# Shaping an antibody Fv against a DUF2188 domain

The target is a DUF2188 domain-containing protein from Alphaproteobacteria: MPRFEIIYSDEPTSRALSSDSVVARNRIDAADKAMAGLKYAQLQNGAKCYRVIDGHGMVVTRGPKDAARVDT

The starting binder is an antibody Fv: VH: QVQLQQPGAELVKPGASVRLSCKASGYTFTRAAMYWVRQRPGQGLQSIGGIDPLDGDTNFNERFKTKATLTVDKSSSIAYLQLNSLTSEDSAVYYCTRFGLTNAIPAMDYWGQGTLVTVSA VL: DIQMTQTTSSLSASLGDRVTISCRASQDIEDLLNWYQQKPDGTVKLLIYYADQLQSGVSSRFSGSGSGTDYSLTIKNLEQEDIATYFCQQSDNSLATFGGGTKLEIK

The two are predicted to dock like this:
């Protein structure tokens, strides 16, 4: 199963408050793990959002949806 | 209404570089990655690579790593593909297409009309 | 790297027919497989994502199936507007690799 990096932060592009390296079936599974981990990161360091990076170095998903609510 | 606007055509000389633009509107530019796709005459679609507009992170399919550079201008919602050291093999249509990152389907859901690049002596 | 193969490069069928276009991935892509239609004028649109999910606004004559490494696009009740080239694509990783395409002609 591929490895993903999850970055937890207080704003979508800010520096990591914490990070995790997870093995997941795919980007969807990795996103579920990131959402679950955000609750813990929020308690530990106040993180508000996450981004998930695949083995090719690019973000494949981020959230939660409210962190990007400048969409009209 | 999501729109990705591209120039219709570019004529360039061998050995030169060209920078293709893709103007995005109708969505928050930083919520989706922008990908570029090449189609040579009579050929299929080839993914060149993608860029995350939030932080500028990129990936490239191996054959394009030295040929292509991806950038964005976040303030104007424009993605750019620069092609270097052009030869006749680079003559193709170049599409921009978005790939959602936030609570989005994992696909290229909106496409530009493509820019026809012709490399001619 | 993940390679996507469409072994049938062209297909000829009659109006009203049901056709199936095949796509194979070089490894399990966990249903992260998309289908695109490219019309003769160059216009590209998404038809199917996540192997079997129909994109909004796409005719229910299109359907997707498969899992693991083997996937298919089915078009029922062929119409003249279905003349196009159909591409599969993996979205399992961020390289987003396409298959070689299958050109559909109506005879």
């Amino acid at each position: 199963m591929p490895r993903f990096e999850i970055i937890y932060s207080d704003e979508p592009t800010s520096r990591a408050l914490s990070s995790d390296s997870v093995v997941a079936r795919n980007r969807i599974d990795a996103a579920d793990k990131a959402m679950a981990g955000l609750k813990y990161a929020q308690l530990q360091n106040g993180a508000k959002c996450y981004r998930v990076i695949d083995g090719h170095g690019m973000v494949v998903t981020r959230g939660p949806k409210d962190a990007a609510r400048v969409d009209t | 209404q999501v729109q990705l606007q591209q120039p219709g055509a570019e004529l360039v000389k061998p050995g030169a570089s060209v920078r293709l633009s893709c103007k995005a509107s109708g969505y928050t530019f930083t919520r989706a990655a922008m990908y570029w796709v090449r189609q040579r005459p009579g050929q299929g679609l080839q993914s060149i690579g993608g860029i995350d507009p939030l932080d500028g992170d990129t990936n490239f399919n191996e054959r394009f790593k030295t040929k292509a550079t991806l950038t964005v201008d976040k303030s104007s919602s424009i993605a750019y593909l620069q092609l270097n050291s052009l030869t006749s093999e680079d003559s193709a249509v170049y599409y921009c297409t978005r790939f959602g990152l936030t609570n989005a389907i994992p696909a290229m859901d909106y496409w530009g009309q493509g820019t026809l690049v012709t490399v001619s002596a | 790297d993940i390679q996507m193969t469409q072994t049938t490069s062209s297909l000829s069928a009659s109006l009203g027919d049901r056709v199936t276009i095949s796509c194979r991935a070089s490894q399990d892509i966990e249903d992260l497989l998309n289908w695109y239609q490219q019309k003769p004028d160059g216009t590209v649109k998404l038809l199917i994502y996540y192997a079997d999910q129909l994109q909004s606004g796409v005719s229910s004559r299109f359907s997707g199936s498969g899992s693991g490494t083997d996937y298919s696009l089915t078009i029922k009740n062929l119409e003249q507007e279905d003349i196009a080239t159909y591409f599969c694509q993996q979205s399992d990783n961020s390289l987003a690799t396409f298959g070689g395409g299958t050109k559909l002609e109506i005879k």

Residues are numbered sequentially along each chain, without a standard antibody scheme. Binder residues are identified as heavy-chain or light-chain, and their partners belong to the target. All structures here are models, and every effect on binding is a prediction, not a measurement.

The site centres on a target strand running from Val60 to Gly63 and the loop before it, which carries Asp54, His56, Met58 and Val59. At the start, heavy-chain CDR-H2 and CDR-H3 lie against this stretch, and CDR-H1 reaches toward Ala68. The light chain meets the same loop and a neighbouring patch of Arg25, Asn26 and Arg27. Each step mutates the parent sequence, meaning the best design up to that point.

## Around Met58 and Arg62

Step 1 combines heavy-chain Tyr35 to Asp, heavy-chain Ile51 to Val and light-chain Ser94 to Asn, and the variant is predicted to come out behind the parent sequence. Tyr35 and Ile51 only graze Met58, while Ser94 packs against it and hydrogen-bonds to Asp54. The variant cannot be placed reliably, so its contacts are unknown. A new charge near the methionine or a poorer fit at Asp54 could be responsible.

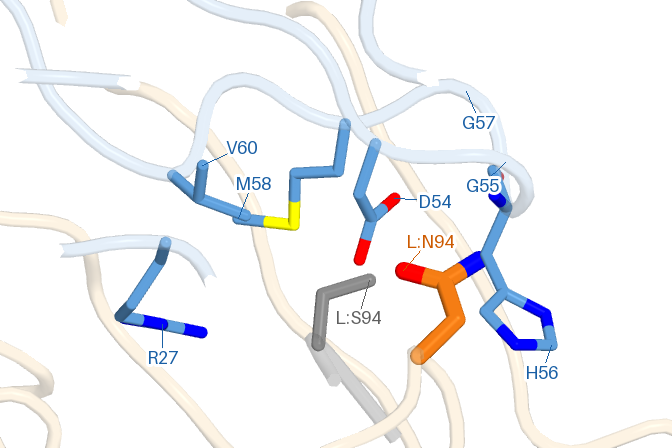
Light-chain Ser94 to Asn, overlaid on the parent pose near Asp54, His56 and Met58, with the old side chain gray, the new one orange and target residues blue. In every panel, a dashed line is a polar contact in that particular model; only those that persist from model to model count as bonds in the text.

In step 2, the heavy-chain Asp52 to Leu variant is predicted to bind the target worse. Asp52 forms a salt bridge with Arg62, and the mutant has no dependable pose. Leucine is close to aspartate in size but offers the arginine neither charge nor a hydrogen-bond acceptor, which probably explains the loss.

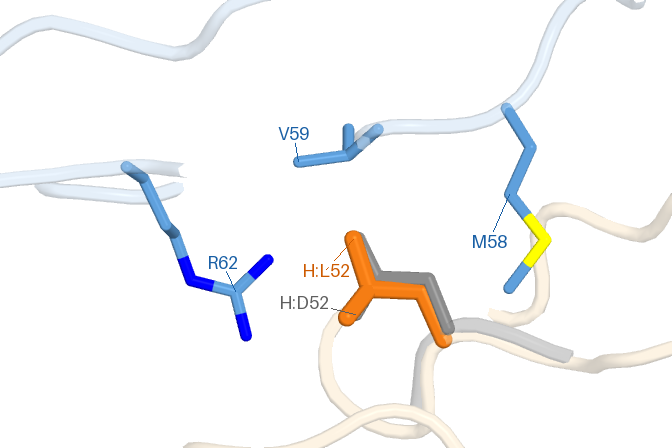
Heavy-chain Asp52 to Leu, overlaid on the parent pose beside Met58, Val59 and Arg62.

Step 3 pairs heavy-chain Thr58 to Ser with heavy-chain Thr102 to Trp; should these be adopted, the target is expected to be held more tightly. Position 58 gives up only a glancing touch on His56. At position 102 in CDR-H3, threonine rests against Lys65, whereas tryptophan spreads across Pro12, Arg62, Gly63, Ala67 and Ala68. Proline, glycine and alanine leave the kind of open surface that a broad indole ring covers well.

Around Arg62, heavy-chain Asp55 gains a salt bridge and Asn103 a backbone hydrogen bond, while Thr30 loses its hydrogen bond. The tryptophan looks the likelier contributor, though it is not tested alone. Both mutations carry forward.

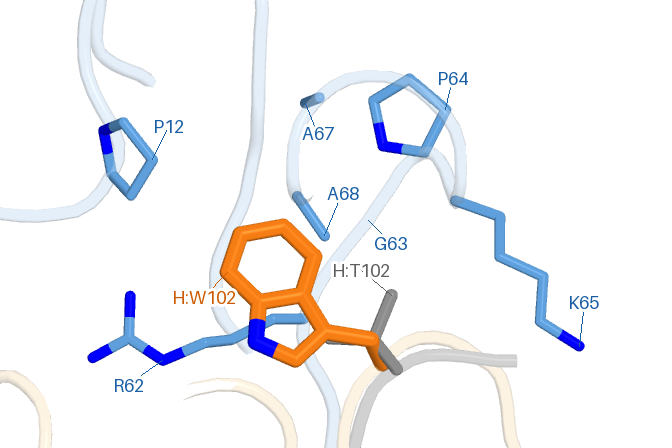
Heavy-chain Thr102 to Trp among Pro12, Arg62, Gly63, Lys65, Ala67 and Ala68.

With the heavy-chain mutations of step 4, Thr30 to Gly, Arg31 to Asp and Asp52 to Asn, the binder is expected to bind less tightly. Position 30 stays marginal, and position 31 swaps packing on Ala68 for a salt bridge with Arg69. Asn52 hydrogen-bonds to the Val59 backbone but gives up the ion pair with Arg62, and heavy-chain Leu101 loses packing on Val59 and Thr61. A plausible reading is that a peripheral salt bridge cannot replace the central one.

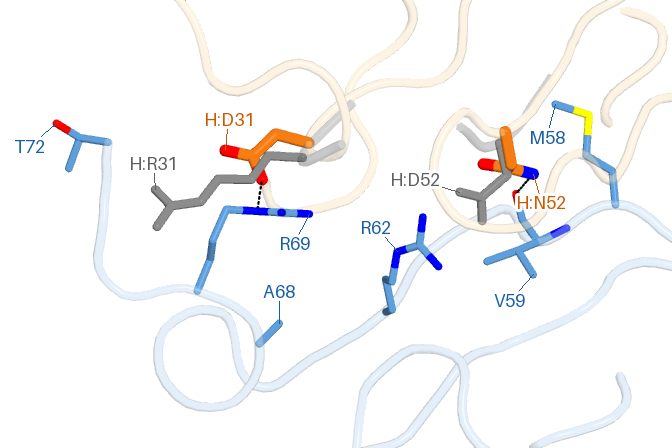
Heavy-chain Asp52 to Asn and Arg31 to Asp, with Val59, Arg62, Ala68 and Arg69.

## The Asp54 loop and the adjoining strand

Step 5 makes light-chain Ser91 to Asn and Ser94 to Tyr, and this form is predicted to grip the target far less tightly. In the parent, these CDR-L3 serines hydrogen-bond to Arg27 (through the Ser91 backbone) and to Asp54, respectively. The variant finds no convincing placement. Bulkier residues may crowd this close approach, which would also fit step 1, although neither step isolates position 94.

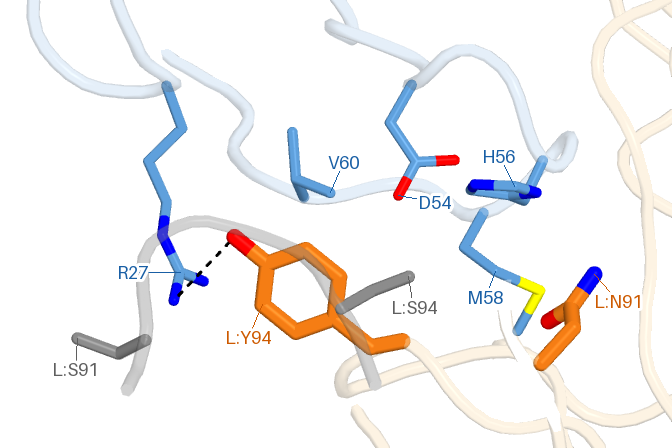
Light-chain Ser94 to Tyr and Ser91 to Asn near Arg27, Asp54, His56 and Met58.

Step 6 introduces heavy-chain Asp57 to Ser and Asn103 to Asp, and of the two sequences, the better predicted binder is the variant. Asp57 has no lasting partner, whereas the smaller, neutral serine hydrogen-bonds to the Val59 backbone. Asp103 keeps the backbone pairing with Arg62 and trades a hydrogen bond to Thr61 for packing against Lys65. A carboxylate should suit that basic neighbourhood, though no salt bridge is seen. Either mutation could account for the gain, and both are kept.

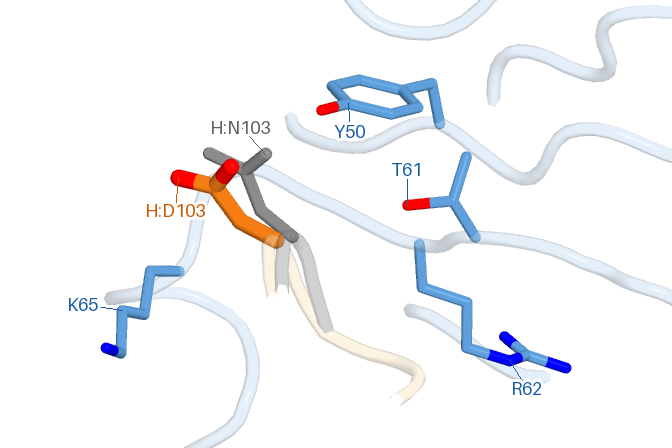
Heavy-chain Asn103 to Asp beside Thr61, Arg62 and Lys65.

If step 7 is tested, with heavy-chain Thr28 to Pro, heavy-chain Asn59 to Tyr and light-chain Leu32 to Glu, it should come out behind the parent sequence. Position 28 stays clear of the target. Asn59 packs on His56 and Met58, but tyrosine keeps neither contact, and heavy-chain Tyr35 also comes off Met58. Glu32 gains a salt bridge with Arg27 in place of the leucine's packing across Asn26, Arg27 and Ile28. The lost packing seems to outweigh the new charge pair.

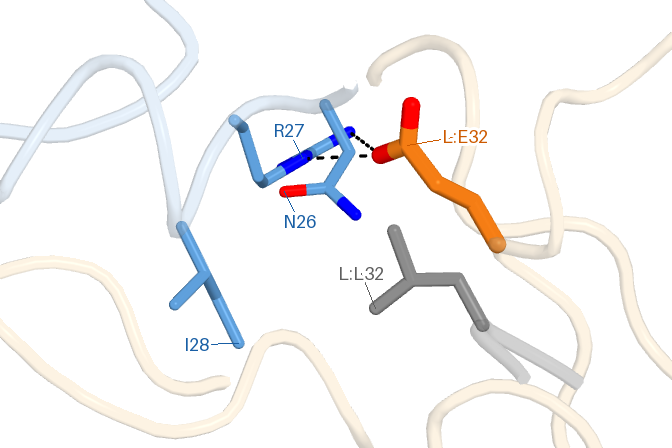
Light-chain Leu32 to Glu against Asn26, Arg27 and Ile28.

The step 8 variant, heavy-chain Phe99 to Leu with light-chain Leu95 to Phe, is computed to bind the target worse. Position 99 brushes Arg27 before and after, and position 95 still packs on His56. The visible difference is at heavy-chain Leu101, which loses packing on Val59, Thr61 and Arg62. The contacts at the mutated positions do not explain the result.

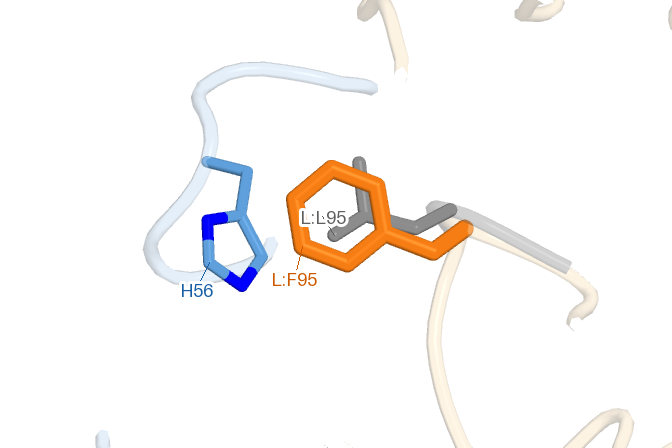
Light-chain Leu95 to Phe next to His56.

Should heavy-chain Ser57 to Thr and Gly100 to Ile be adopted in step 9, the target is expected to be held more weakly. Threonine loses the serine's hydrogen bond to the Val59 backbone and merely skims Gly57, Met58 and Val59. Ile100 loses the glycine's faint touch on Val60, and Leu101 sheds the same packing as in step 8. Both new side chains are beta-branched and may be awkward in these loops.

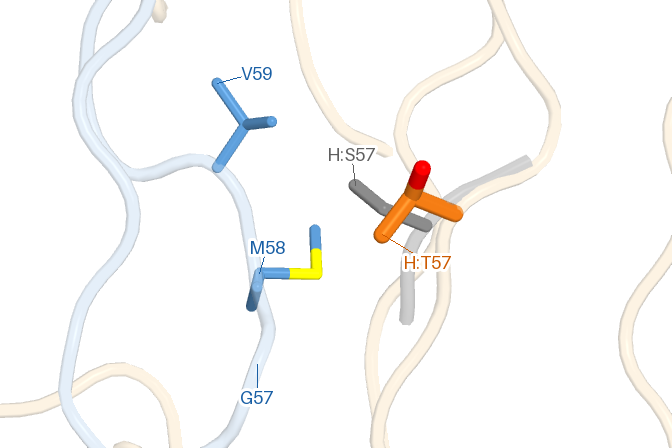
Heavy-chain Ser57 to Thr alongside Gly57, Met58 and Val59.

With heavy-chain Leu54 to Arg, Ser57 to Gln and Phe99 to Leu, in step 10, the binder is expected to bind far less tightly. The modelled complex is too uncertain to read. In the parent, Leu54 packs on Thr13 and Arg62, so an arginine there would probably bring like charges together. Glutamine may also be too long to reproduce the Ser57 hydrogen bond, and Leu99 already features in one setback.

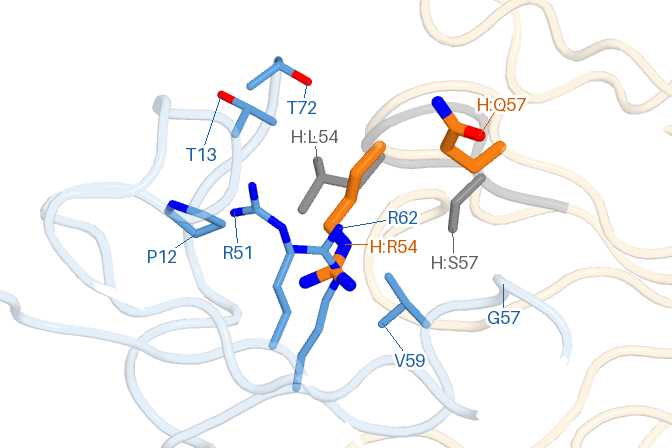
Heavy-chain Leu54 to Arg and Ser57 to Gln, overlaid on the parent pose near Thr13, Val59 and Arg62.

## The patch around Arg27

In step 11, the light-chain Ala96 to Tyr form is predicted to grip the target more tightly. Alanine makes no consistent contact from this CDR-L3 position, while tyrosine has the reach to hydrogen-bond with Arg27, the likely source of the gain. Heavy-chain Asn59 also picks up a hydrogen bond to the His56 backbone.

Heavy-chain Leu101 again loses packing on Val59, Thr61 and Arg62, so that loss need not mean weaker predicted binding and is a doubtful explanation for the earlier setbacks. Tyr96 joins the parent sequence.

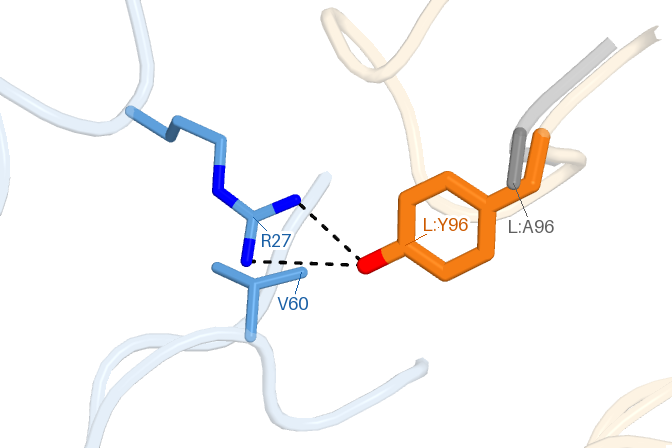
Light-chain Ala96 to Tyr with Arg27 and Val60.

Step 12 is light-chain Leu32 to Asp, and of parent and variant, the better predicted binder is the parent. Leucine packs on Asn26 and Arg27, while aspartate keeps only Asn26 and forms no salt bridge. Light-chain Glu30 loses its packing on Asn26, and new packing by light-chain Tyr50 on Ile28 and Tyr96 on Arg27 does not make up the difference. Together with step 7, this suggests that position 32 prefers a nonpolar side chain to an acid, despite the nearby arginines.

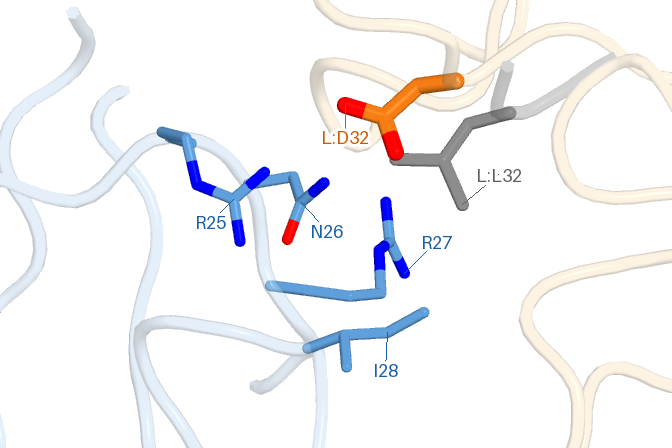
Light-chain Leu32 to Asp near Arg25, Asn26, Arg27 and Ile28.

If heavy-chain Pro106 to Gly is tested, as in step 13, it should fall behind the parent sequence. Both residues make only slight contact with Arg27. Heavy-chain Asp103 comes away from Lys65, while Leu101 regains Val59. Proline restricts the backbone and glycine frees it, so the cost may lie in a less well-ordered CDR-H3.

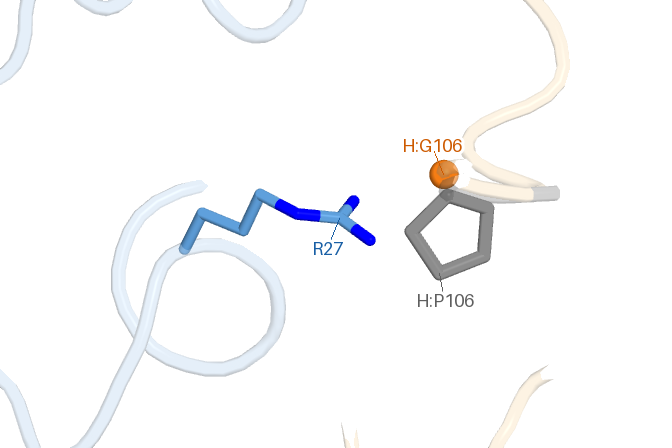
Heavy-chain Pro106 to Gly beside Arg27.

## From Arg62 out to the edges of the site

The step 14 variant, heavy-chain Asp52 to Ser, is predicted to bind the target far worse. Serine cannot form the salt bridge with Arg62, and no trustworthy pose emerges. Leucine, asparagine and serine differ in size and polarity, yet all lack the charge and all accompany a predicted loss, which points to the carboxylate itself.

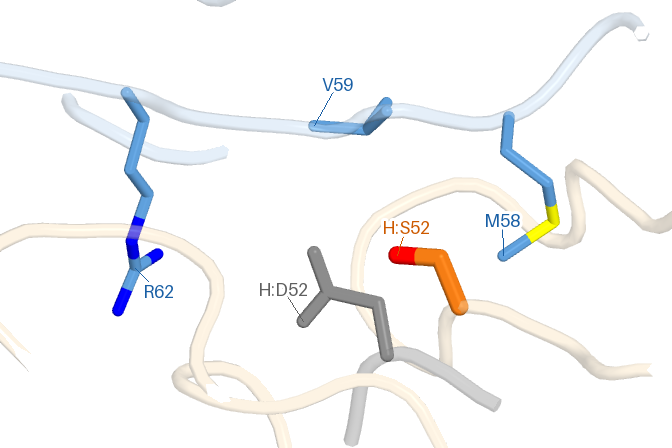
Heavy-chain Asp52 to Ser, overlaid on the parent pose by Met58, Val59 and Arg62.

Should step 15 be adopted, with heavy-chain Trp102 to Arg and light-chain Leu95 to Ala, the target is expected to be held far more weakly. The variant's placement is unresolved. It gives up the indole that covers Pro12, Gly63 and the alanines, and would put a positive charge near Arg62 and Lys65. That seems the likelier cause, although shortening the leucine that packs on His56 may contribute.

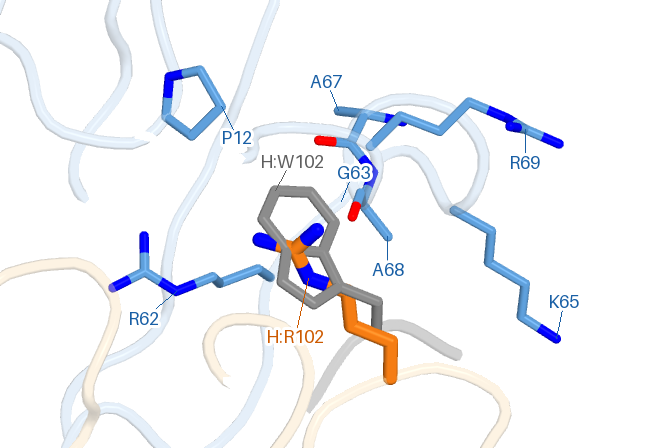
Heavy-chain Trp102 to Arg, overlaid on the parent pose among Pro12, Arg62, Lys65, Ala67 and Ala68.

With heavy-chain Arg31 to Ser, in step 16, the binder is expected to bind about as tightly as before. The arginine's packing on Ala68 disappears, while light-chain Glu30 gains packing on Arg25 and light-chain Tyr50 on Ile28. This CDR-H1 contact appears dispensable, but with no advantage to the mutation, the parent keeps Arg31.

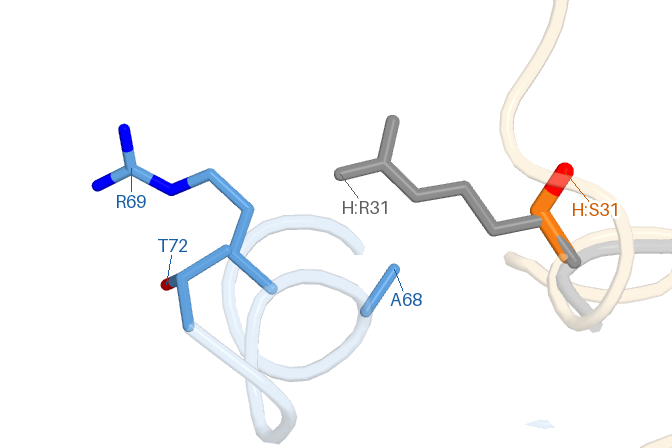
Heavy-chain Arg31 to Ser near Ala68, Arg69 and Thr72.

Step 17 combines heavy-chain Ala32 to Tyr, light-chain Glu30 to Asp and light-chain Leu95 to Pro, and this form is predicted to grip the target more tightly. Asp30 preserves the salt bridge with Arg25 and packs on that arginine instead of Asn26. Tyr32, like the alanine, has no stable target contact, and Pro95 lets go of His56, so any benefit from them is presumably indirect, perhaps through loop shape.

Elsewhere, heavy-chain Asp52 gains packing on Val59, and Ser57 packs on Met58 and recovers its hydrogen bond to the Val59 backbone. Heavy-chain Asn59 loses its hydrogen bond to His56, and light-chain Leu32 leaves Asn26 and Arg27. No one mutation can be credited, and all three are kept.

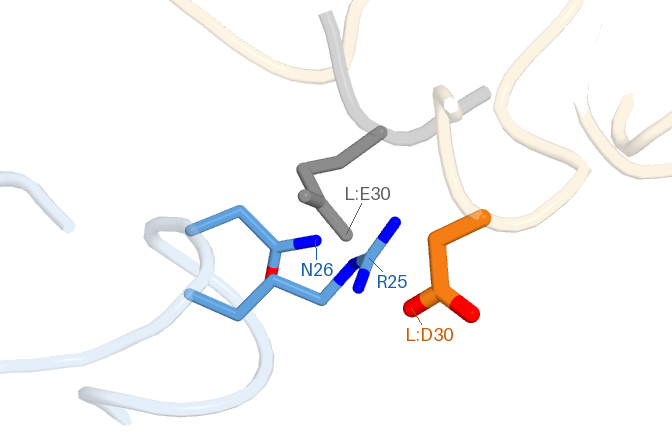
Light-chain Glu30 to Asp beside Arg25 and Asn26.

## The resulting complex

The best design overall comes from step 17: VH: QVQLQQPGAELVKPGASVRLSCKASGYTFTRYAMYWVRQRPGQGLQSIGGIDPLDGSSNFNERFKTKATLTVDKSSSIAYLQLNSLTSEDSAVYYCTRFGLWDAIPAMDYWGQGTLVTVSA VL: DIQMTQTTSSLSASLGDRVTISCRASQDIDDLLNWYQQKPDGTVKLLIYYADQLQSGVSSRFSGSGSGTDYSLTIKNLEQEDIATYFCQQSDNSPYTFGGGTKLEIK

It carries heavy-chain Tyr32, Ser57, Ser58, Trp102 and Asp103, with light-chain Asp30, Pro95 and Tyr96. Its interface is modelled with confidence, and its predicted binding is far better than that of the starting Fv.

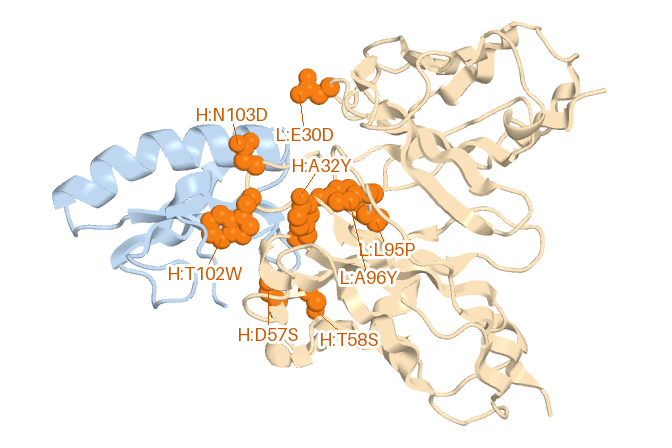
The whole final complex, with the target pale blue, the binder pale orange and side chains that differ from the start as orange spheres.

## What this target wants

The predictions favor a heavy chain built around target Arg62. Aspartate at position 52 has the clearest support, with Asp55 adding a salt bridge and Leu54 and Leu101 packing alongside. They also favor a broad aromatic at 102 over the Pro12 and Ala67 surface and a small hydroxyl at 57 for the Val59 backbone, though both arrive with companion mutations. Heavy-chain Asp103 lies against Lys65, Asn59 covers His56 and Met58, and Pro106 is worth keeping, probably for loop shape.

On the light chain, they favor tyrosine at 96 to reach Arg27, an acid at 30 for Arg25, and leucine at 32, which ends up against Ile28. The serines at 91 and 94 are best left small, on the evidence of combined mutations only.

The models argue against removing the charge at heavy-chain 52, trading light-chain Leu32 for an acid and, more tentatively, placing arginine near Arg62 or enlarging heavy-chain Ser57. Although the site is rich in basic residues, a new salt bridge does not assure better predicted binding when it comes at the expense of packing or an existing ion pair.